The target is the bacterial hydrogenase maturation factor HypA: MHEMAIAQSIIEIVEREARKHNSSGVRKVKVQIGEFSGVVKEALEFSFEIAKSGTVAENAELEIEIVEFKARCKVCGFEINGVDDFNLFCSRCGDPMEIVSGREMRVEYIEIE

The starting binder is a nanobody, numbered sequentially along its chain: QVQLQESGGGVVGPGGSLRLACAFSGRTEGLDRLAWFRQTPGEERDFVAAIYPASGATSYGDFVEGRFTITRDNAKNTVNLQMNFLKPEDTADYYCAAIYLTPLGINIIYWGQGTQVTVSS

Predicted starting complex, target first:
């Protein structure tokens, strides 16, 4: 995963949506990034500063929400939190674990001037 | 384009009431909800209340506890926030917002300029 490519995709989305609203500027972009996504927050912040230059988002603040990793057993409901303890199979009953959150990579909102 | 103008803020004693108004003008395509938020210095804006134009449904922040009512006057294009039983912790700048929802599920937020509410003894 390359944070610059993600930052460029965010900027493309922002420019497209701002154009639809005839906006001259974007104040903030909020994104949700899952813990299990492999994205480094600081690297994405740096990449966004580069990618936003010369665009409608030139003065925009990037806000990143890190979404906690969670998995749950479909059968018994046992939950684990955090990536360090993840196992494909439930430690209580042996059935497969389902990832509930932590893989997000999306724009949540854009504040327009 | 989209414009929001708040009014009705002021100073009131504990237990008092205020009615905020927000004049909205803007396109209706994609408009998901009109809302009130509040902010104290140095903090992020907190959700107060929203009204969804398509359904008329309303939603409130937990701290409201039934004390505030959001309503919409379609004829005047206004959104009102009736605030009753005000407490000192309700002191804040109150902002009107227009929130559009794109087909991709992205919220597009326009903010008003804010109106100050001060609750003091």
């Amino acid at each position: 995963m390359h944070e610059m490519a993600i930052a460029q995709s965010i900027i493309e989305i922002v420019e497209r949506e701002a154009r639809k609203h005839n906006s001259s500027g974007v104040r903030k972009v909020k994104v949700q990034i899952g813990e299990f996504s492999g994205v480094v927050k600081e690297a994405l912040e740096f990449s966004f500063e580069i990618a936003k230059s010369g665009t409608v988002a030139e003065n925009a603040e990037l806000e990143i929400e890190i979404v906690e990793f969670k998995a749950r057993c479909k059968v018994c409901g046992f939950e684990i939190n955090g990536v360090d303890d993840f196992n494909l199979f439930c430690s209580r009953c042996g059935d497969p674990m389902e990832i509930v959150s932590g893989r997000e990579m999306r724009v949540e909102y854009i504040e327009i001037e | 384009q989209v414009q929001l103008q708040e009014s009705g803020g002021g100073v009131v004693g504990p237990g008092g009431s205020l009615r905020l108004a927000c004049a909205f003008s803007g396109r209706t395509e994609g408009l998901d909800r009109l809302a009130w938020f509040r902010q104290t210095p140095g903090e992020e804006r907190d959700f107060v209340a929203a009204i969804y134009p398509a359904s008329g449904a309303t939603s409130y922040g937990d701290f409201v506890e039934g004390r505030f009512t959001i309503t919409r006057d379609n004829a005047k294009n206004t959104v009102n926030l009736q605030m009753n039983f005000l407490k000192p912790e309700d002191t804040a700048d109150y902002y009107c917002a227009a929130i559009y929802l794109t087909p991709l599920g992205i919220n597009i937020i326009y903010w008003g300029q804010g109106t100050q509410v001060t609750v003091s003894s």

Every structure and binding outcome here is a computed prediction, and none has been measured.

## Design 1: position 104

With Leu104 to Arg in CDR3, where does predicted binding land relative to the parent, the best design so far?

Result: On par, so the parent stays. Leucine only grazes the target's Arg16 and Glu17. Arginine puts a like charge near Arg16, but this peripheral position seems to tolerate it.

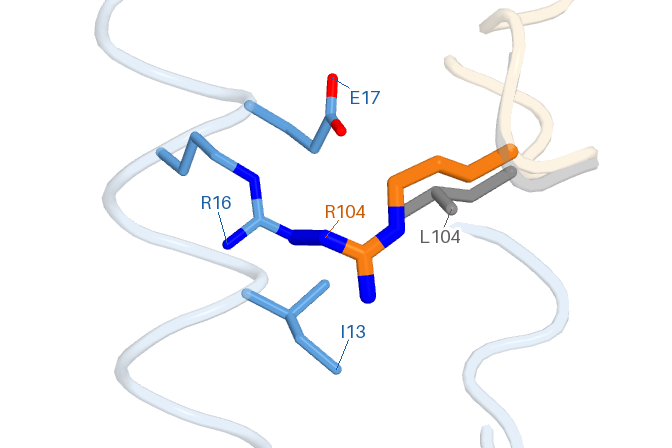
Leu104 to Arg beside target Ile13, Arg16 and Glu17, with the old side chain gray, the new one orange and target residues blue. The close-ups each come from a single predicted structure, whose polar contacts are dashed; only those that persist from model to model count as bonds in the text.

## Design 2: positions 32 and 53

Do Asp32 to Tyr in CDR1 and Pro53 to Thr in CDR2 gain or lose predicted affinity?

Result: They lose it, and the parent stays. Neither original residue touches the target consistently, yet the variant has no reliable pose. Contacts do not explain this; an effect on loop shape is possible.

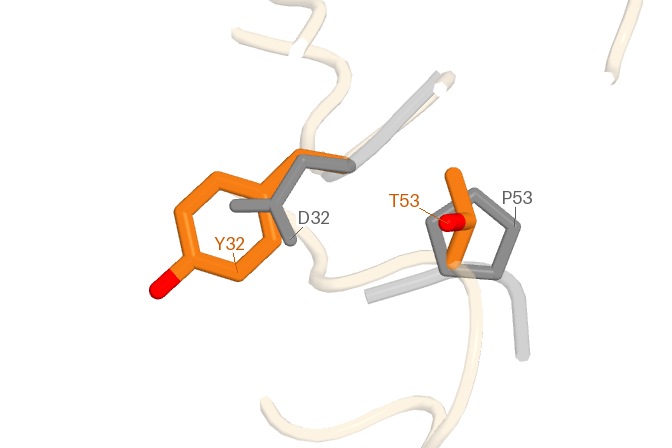
Asp32 to Tyr and Pro53 to Thr, with no target residue near enough to draw.

## Design 3: position 106

Is the design with Ile106 to Ser in CDR3 predicted to bind less well than the parent?

Result: Yes, far less well, and it is dropped. Isoleucine packs against Val107 and Tyr109 in a target strand, along with the neighboring Ile110. With serine, no convincing complex forms, probably because a small polar group cannot cover this hydrophobic patch.

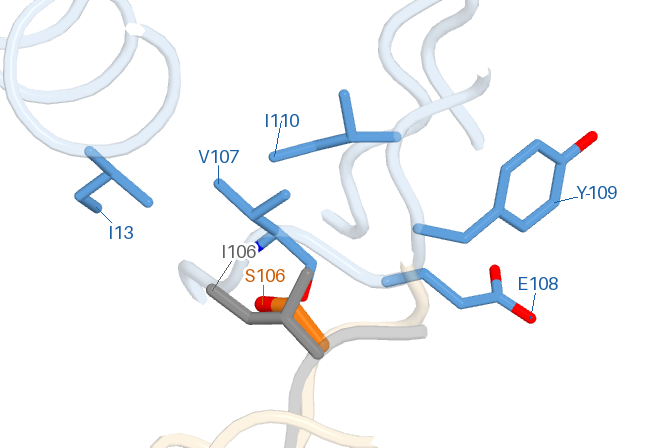
Ile106 to Ser near target Ile13, Val107, Tyr109 and Ile110.

## Design 4: position 108

What does Ile108 to Gln in CDR3 do to the predicted strength of the complex?

Result: It weakens it greatly, so isoleucine stays. That side chain bridges the target's helix, at His21, and its strand, at Ile110 and Ile112. Glutamine leaves the pose uncertain, plausibly because its amide is costly to bury among nonpolar groups.

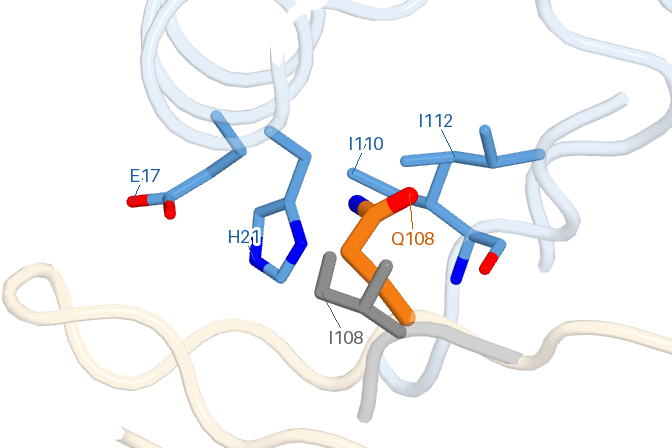
Ile108 to Gln, laid onto the parent's pose, with target Glu17, His21, Ile110 and Ile112.

## Design 5: positions 100 and 107

Where do Tyr100 to Phe and Asn107 to His, both in CDR3, place predicted binding relative to the parent?

Result: Above it, and this becomes the parent. Phenylalanine rests against target His21 as tyrosine did, so the hydroxyl looks dispensable. Histidine keeps the backbone hydrogen bonds to target Glu108 and Ile110 and the packing on target Tyr109, but loses asparagine's side-chain bond to the Glu108 backbone. No new contact explains the gain, and neither replacement can be credited alone.

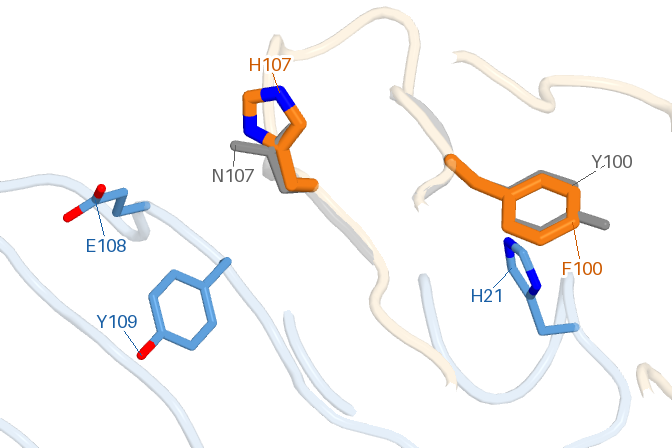
Tyr100 to Phe and Asn107 to His with target His21, Glu108 and Tyr109.

## Design 6: positions 106 and 109

Is affinity expected to rise or fall with Ile106 to Met and Ile109 to Val in CDR3?

Result: Neither, and the parent stays. On the target, methionine keeps Val107 and Ile110 and trades Tyr109 for Glu17. Valine also loses target Tyr109, but still touches Glu111 and makes backbone bonds to Ile110 and Ile112. Both remain hydrophobic, which may be why the pair is tolerated.

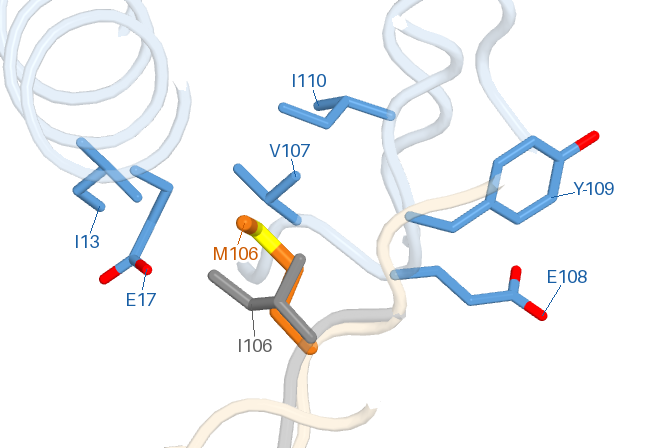
Ile106 to Met near target Glu17, Val107, Tyr109 and Ile110.

## Design 7: positions 100 and 102

Do Phe100 to Leu and Thr102 to Ile in CDR3 give poorer predicted binding?

Result: Yes, and both are dropped. Isoleucine meets target Glu17 as threonine did, but leucine only brushes target His21. The binder's Arg27 and Ile108 also stop packing on His21, and its His107 leaves target Tyr109. Losing the aromatic ring is a plausible cause, though this pair cannot isolate it.

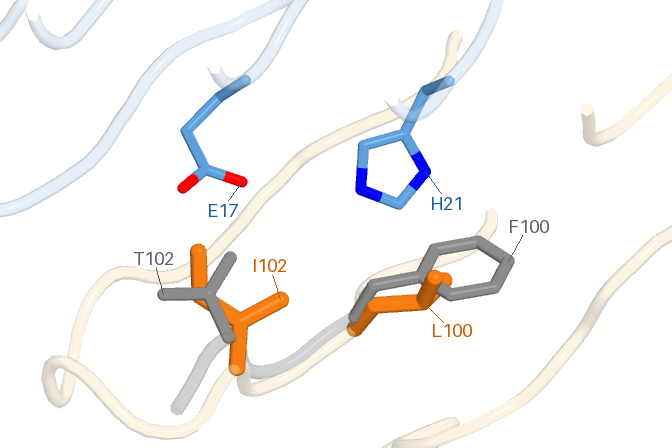
Phe100 to Leu and Thr102 to Ile with target Glu17 and His21.

## Design 8: position 27

How does Arg27 to Lys in CDR1 affect the modelled strength of the complex?

Result: Not notably, so arginine stays. It hydrogen-bonds to the backbone of target Lys20 and packs against His21, whereas lysine hardly reaches either. These contacts seem to contribute little.

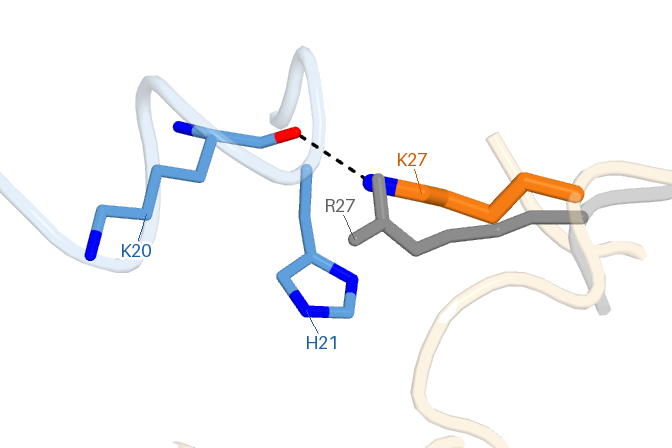
The binder's Arg27 to Lys beside target Lys20 and His21.

## Design 9: positions 100 and 109

Where does predicted binding land with Phe100 to Asn and Ile109 to Val in CDR3?

Result: Far below the parent, which stays. Phenylalanine packed on target His21 and isoleucine lay along the target strand, but now no pose is dependable. Since Val109 was tolerated in design 6, suspicion falls on the small, polar asparagine.

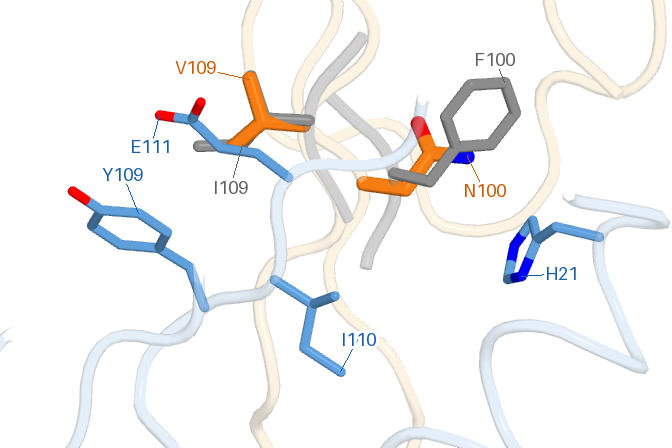
Phe100 to Asn and Ile109 to Val with target His21, Tyr109, Ile110 and Glu111.

## Design 10: positions 27 and 106

Do Arg27 to Gly in CDR1 and Ile106 to Val in CDR3 gain or lose predicted affinity?

Result: They lose it, and neither is kept. Glycine gives up the contacts with target Lys20 and His21. Valine retains target Val107, Tyr109 and Ile110 and adds Glu17. A more flexible CDR1 or a smaller hydrophobic side chain could be responsible; the two are not separated.

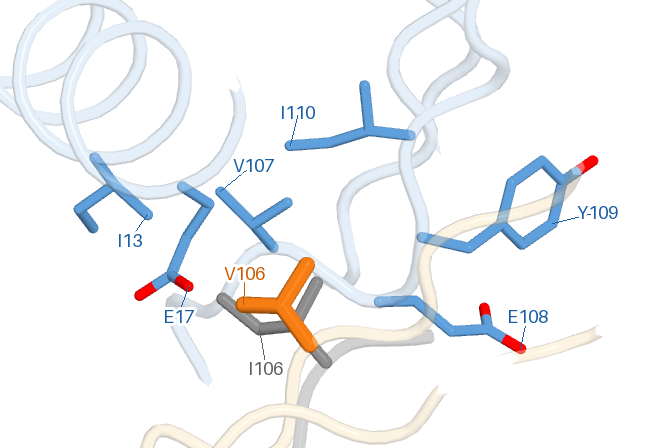
Ile106 to Val near target Glu17, Val107, Tyr109 and Ile110.

## Design 11: position 102

Is the design with Thr102 to Ser in CDR3 expected to bind less well than the parent?

Result: No, it binds better in the prediction and becomes the parent. Threonine presses against target Glu17, while serine scarcely touches it, and the binder's Ile106 loses its packing on target Ile110. Fewer contacts do not explain a gain, though a smaller residue may let the loop settle more comfortably.

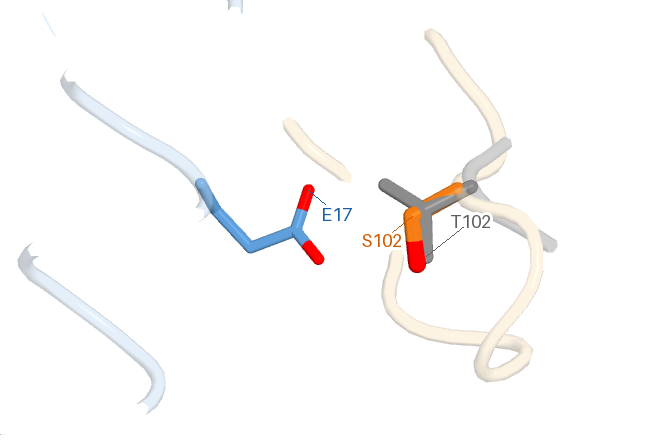
Thr102 to Ser beside target Glu17.

## Design 12: position 107

What does His107 to Asp in CDR3 do to the predicted strength of the complex?

Result: It strengthens it, giving a new parent. Aspartate keeps histidine's backbone bonds to target Glu108 and Ile110 and its packing on target Tyr109. The binder's Ile106 regains target Ile110, which may help, although framework Glu44 comes near the like-charged target Glu63. The contacts show no specific role for the new carboxylate.

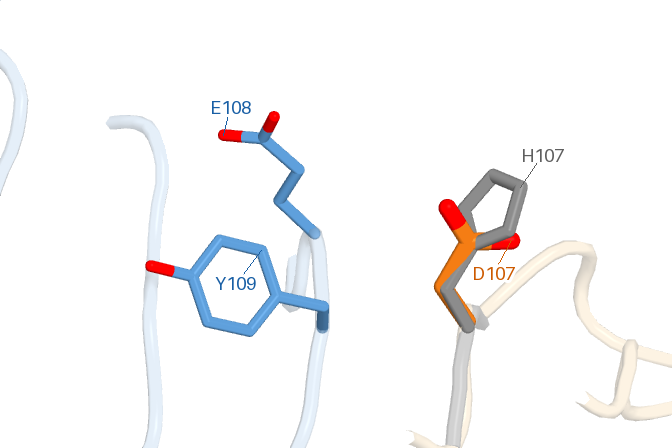
His107 to Asp with target Glu108 and Tyr109.

## Design 13: position 107

Where does Asp107 to Pro in CDR3 put predicted binding relative to the parent?

Result: Below it, so aspartate stays. Proline keeps the target Tyr109 contact and the backbone bond to target Ile110, but loses the bond to Glu108. Unlike asparagine, histidine and aspartate, it has no backbone NH to donate, which likely weakens the strand pairing. Elsewhere, the binder's Ser102 gains packing on target Glu17 and its Arg27 loses packing on His21.

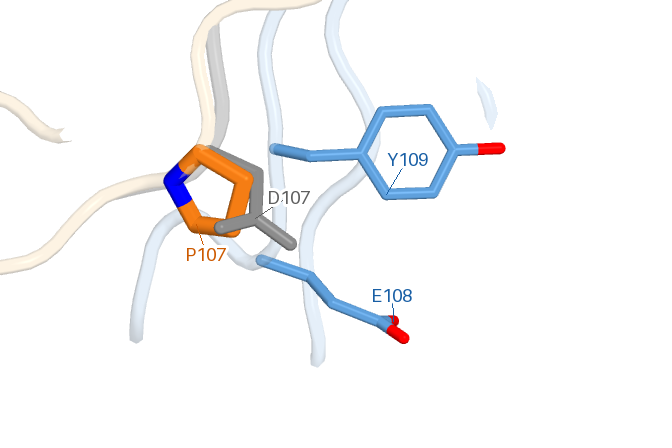
Asp107 to Pro with target Glu108 and Tyr109.

## Design 14: position 100

Does Phe100 to Leu in CDR3, on its own, raise or lower predicted affinity?

Result: It lowers it sharply and is dropped. Leucine makes only glancing contact with target His21. The binder's Arg27 loses target Lys20 and His21, and its Ile106 loses target Ile110. Hydrophobicity alone seems insufficient here: a flat ring probably suits the histidine better.

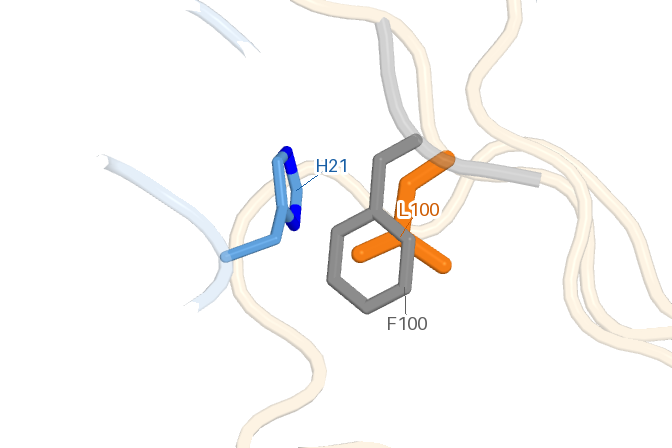
Phe100 to Leu beside target His21.

## Design 15: positions 28 and 53

Do Thr28 to Leu in CDR1 and Pro53 to Thr in CDR2 reduce predicted binding?

Result: No, it is about the same, and the parent stays. Neither position holds a lasting target contact, before or after. The binder's Gln1 picks up target Asn22, while its Arg27 packing and Tyr110 hydrogen bond to His21 disappear. Tolerance of Thr53 here suggests, without proving, that Tyr32 was the trouble in design 2.

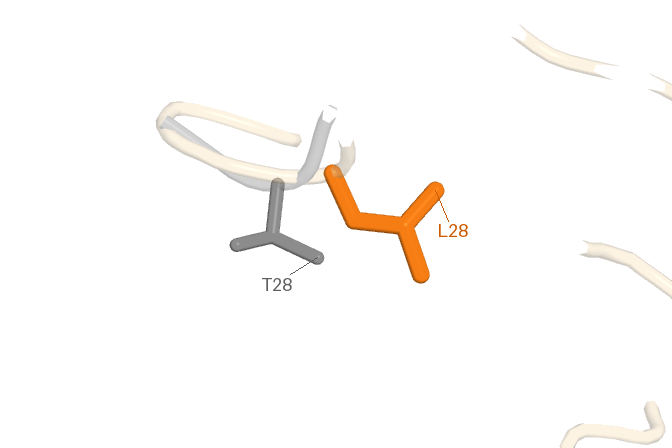
Thr28 to Leu, with no target residue close enough to draw.

## Design 16: positions 100 and 105

What do Phe100 to Ser and Gly105 to Tyr in CDR3 do to the modelled complex?

Result: They weaken it greatly and are dropped. Serine hardly reaches target His21, and the binder's Arg27 loses Lys20 and His21. Glycine skims target Glu108, and tyrosine merely skims Arg106 as well. The loss fits the other designs lacking a ring at 100, though Tyr105 may contribute.

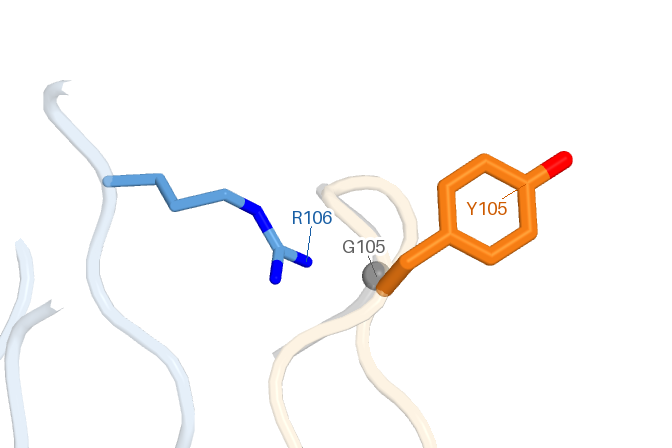
Gly105 to Tyr beside target Arg106.

## Design 17: positions 100 and 110

Where do Phe100 to Trp and Tyr110 to Thr in CDR3 leave predicted binding relative to the parent?

Result: Above it, and both are carried forward. Tryptophan maintains the packing on target His21. Tyrosine hydrogen-bonded to His21 and packed against it and target Ile112, whereas threonine only grazes Ile112. The binder's Arg27 also lets go of Lys20 and His21. The larger ring may cover the histidine better, with threonine making room, but neither replacement is tested alone.

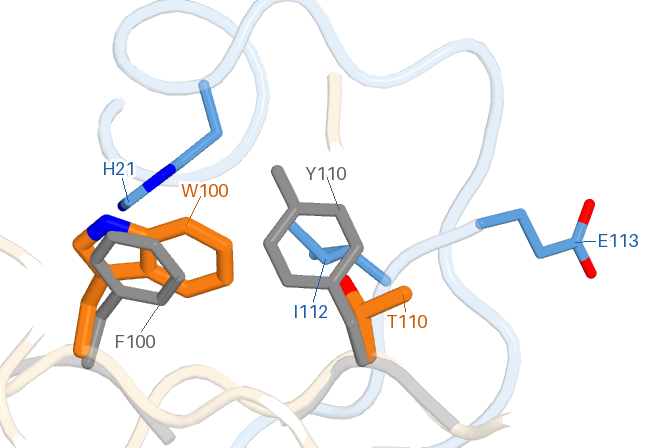
Phe100 to Trp and Tyr110 to Thr with target His21, Ile112 and Glu113.

## Design 18: position 110

Does Thr110 to Ile in CDR3 gain or lose predicted affinity?

Result: Neither, so threonine stays. Isoleucine turns a light touch on target Ile112 into real packing, yet that extra hydrophobic contact appears to add little.

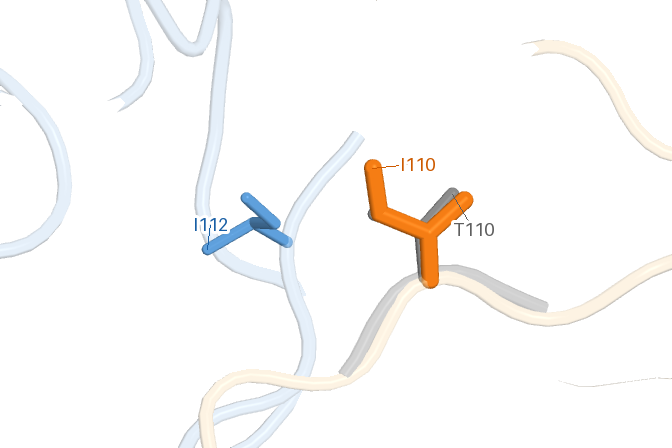
The binder's Thr110 to Ile beside target Ile112.

## What the predictions favor

The best overall is design 17, which has a confidently modelled interface and is predicted to bind far better than the start. It carries Tyr100 to Trp, Thr102 to Ser, Asn107 to Asp and Tyr110 to Thr.

Its sequence is: QVQLQESGGGVVGPGGSLRLACAFSGRTEGLDRLAWFRQTPGEERDFVAAIYPASGATSYGDFVEGRFTITRDNAKNTVNLQMNFLKPEDTADYYCAAIWLSPLGIDIITWGQGTQVTVSS

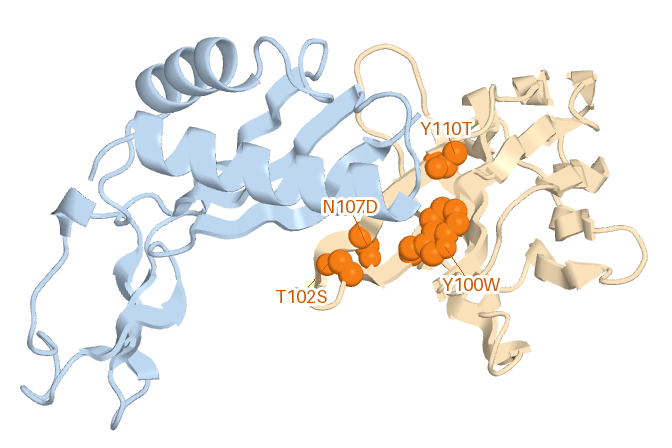
The final complex, with the target pale blue, the binder pale orange and side chains that differ from the start as orange spheres.

The predictions favor a CDR3 that pairs with HypA's strand while covering the neighboring helix. Binder positions 107 and 109 supply backbone hydrogen bonds to target Glu108, Ile110 and Ile112, and framework Trp111 bonds to target Glu111. Aspartate does best of the residues tried at 107, and proline is one to avoid.

Binder positions 106 and 108 call for substantial hydrophobic side chains against the target's Val107, Tyr109, Ile110 and Ile112; serine at 106 or glutamine at 108 undoes the modelled complex. Position 100 calls for an aromatic ring against target His21, since every design with leucine, asparagine or serine there fares worse. Small serine is favored at 102, while binder positions 104 and 110 appear more forgiving, and extra contact there brings no predicted gain.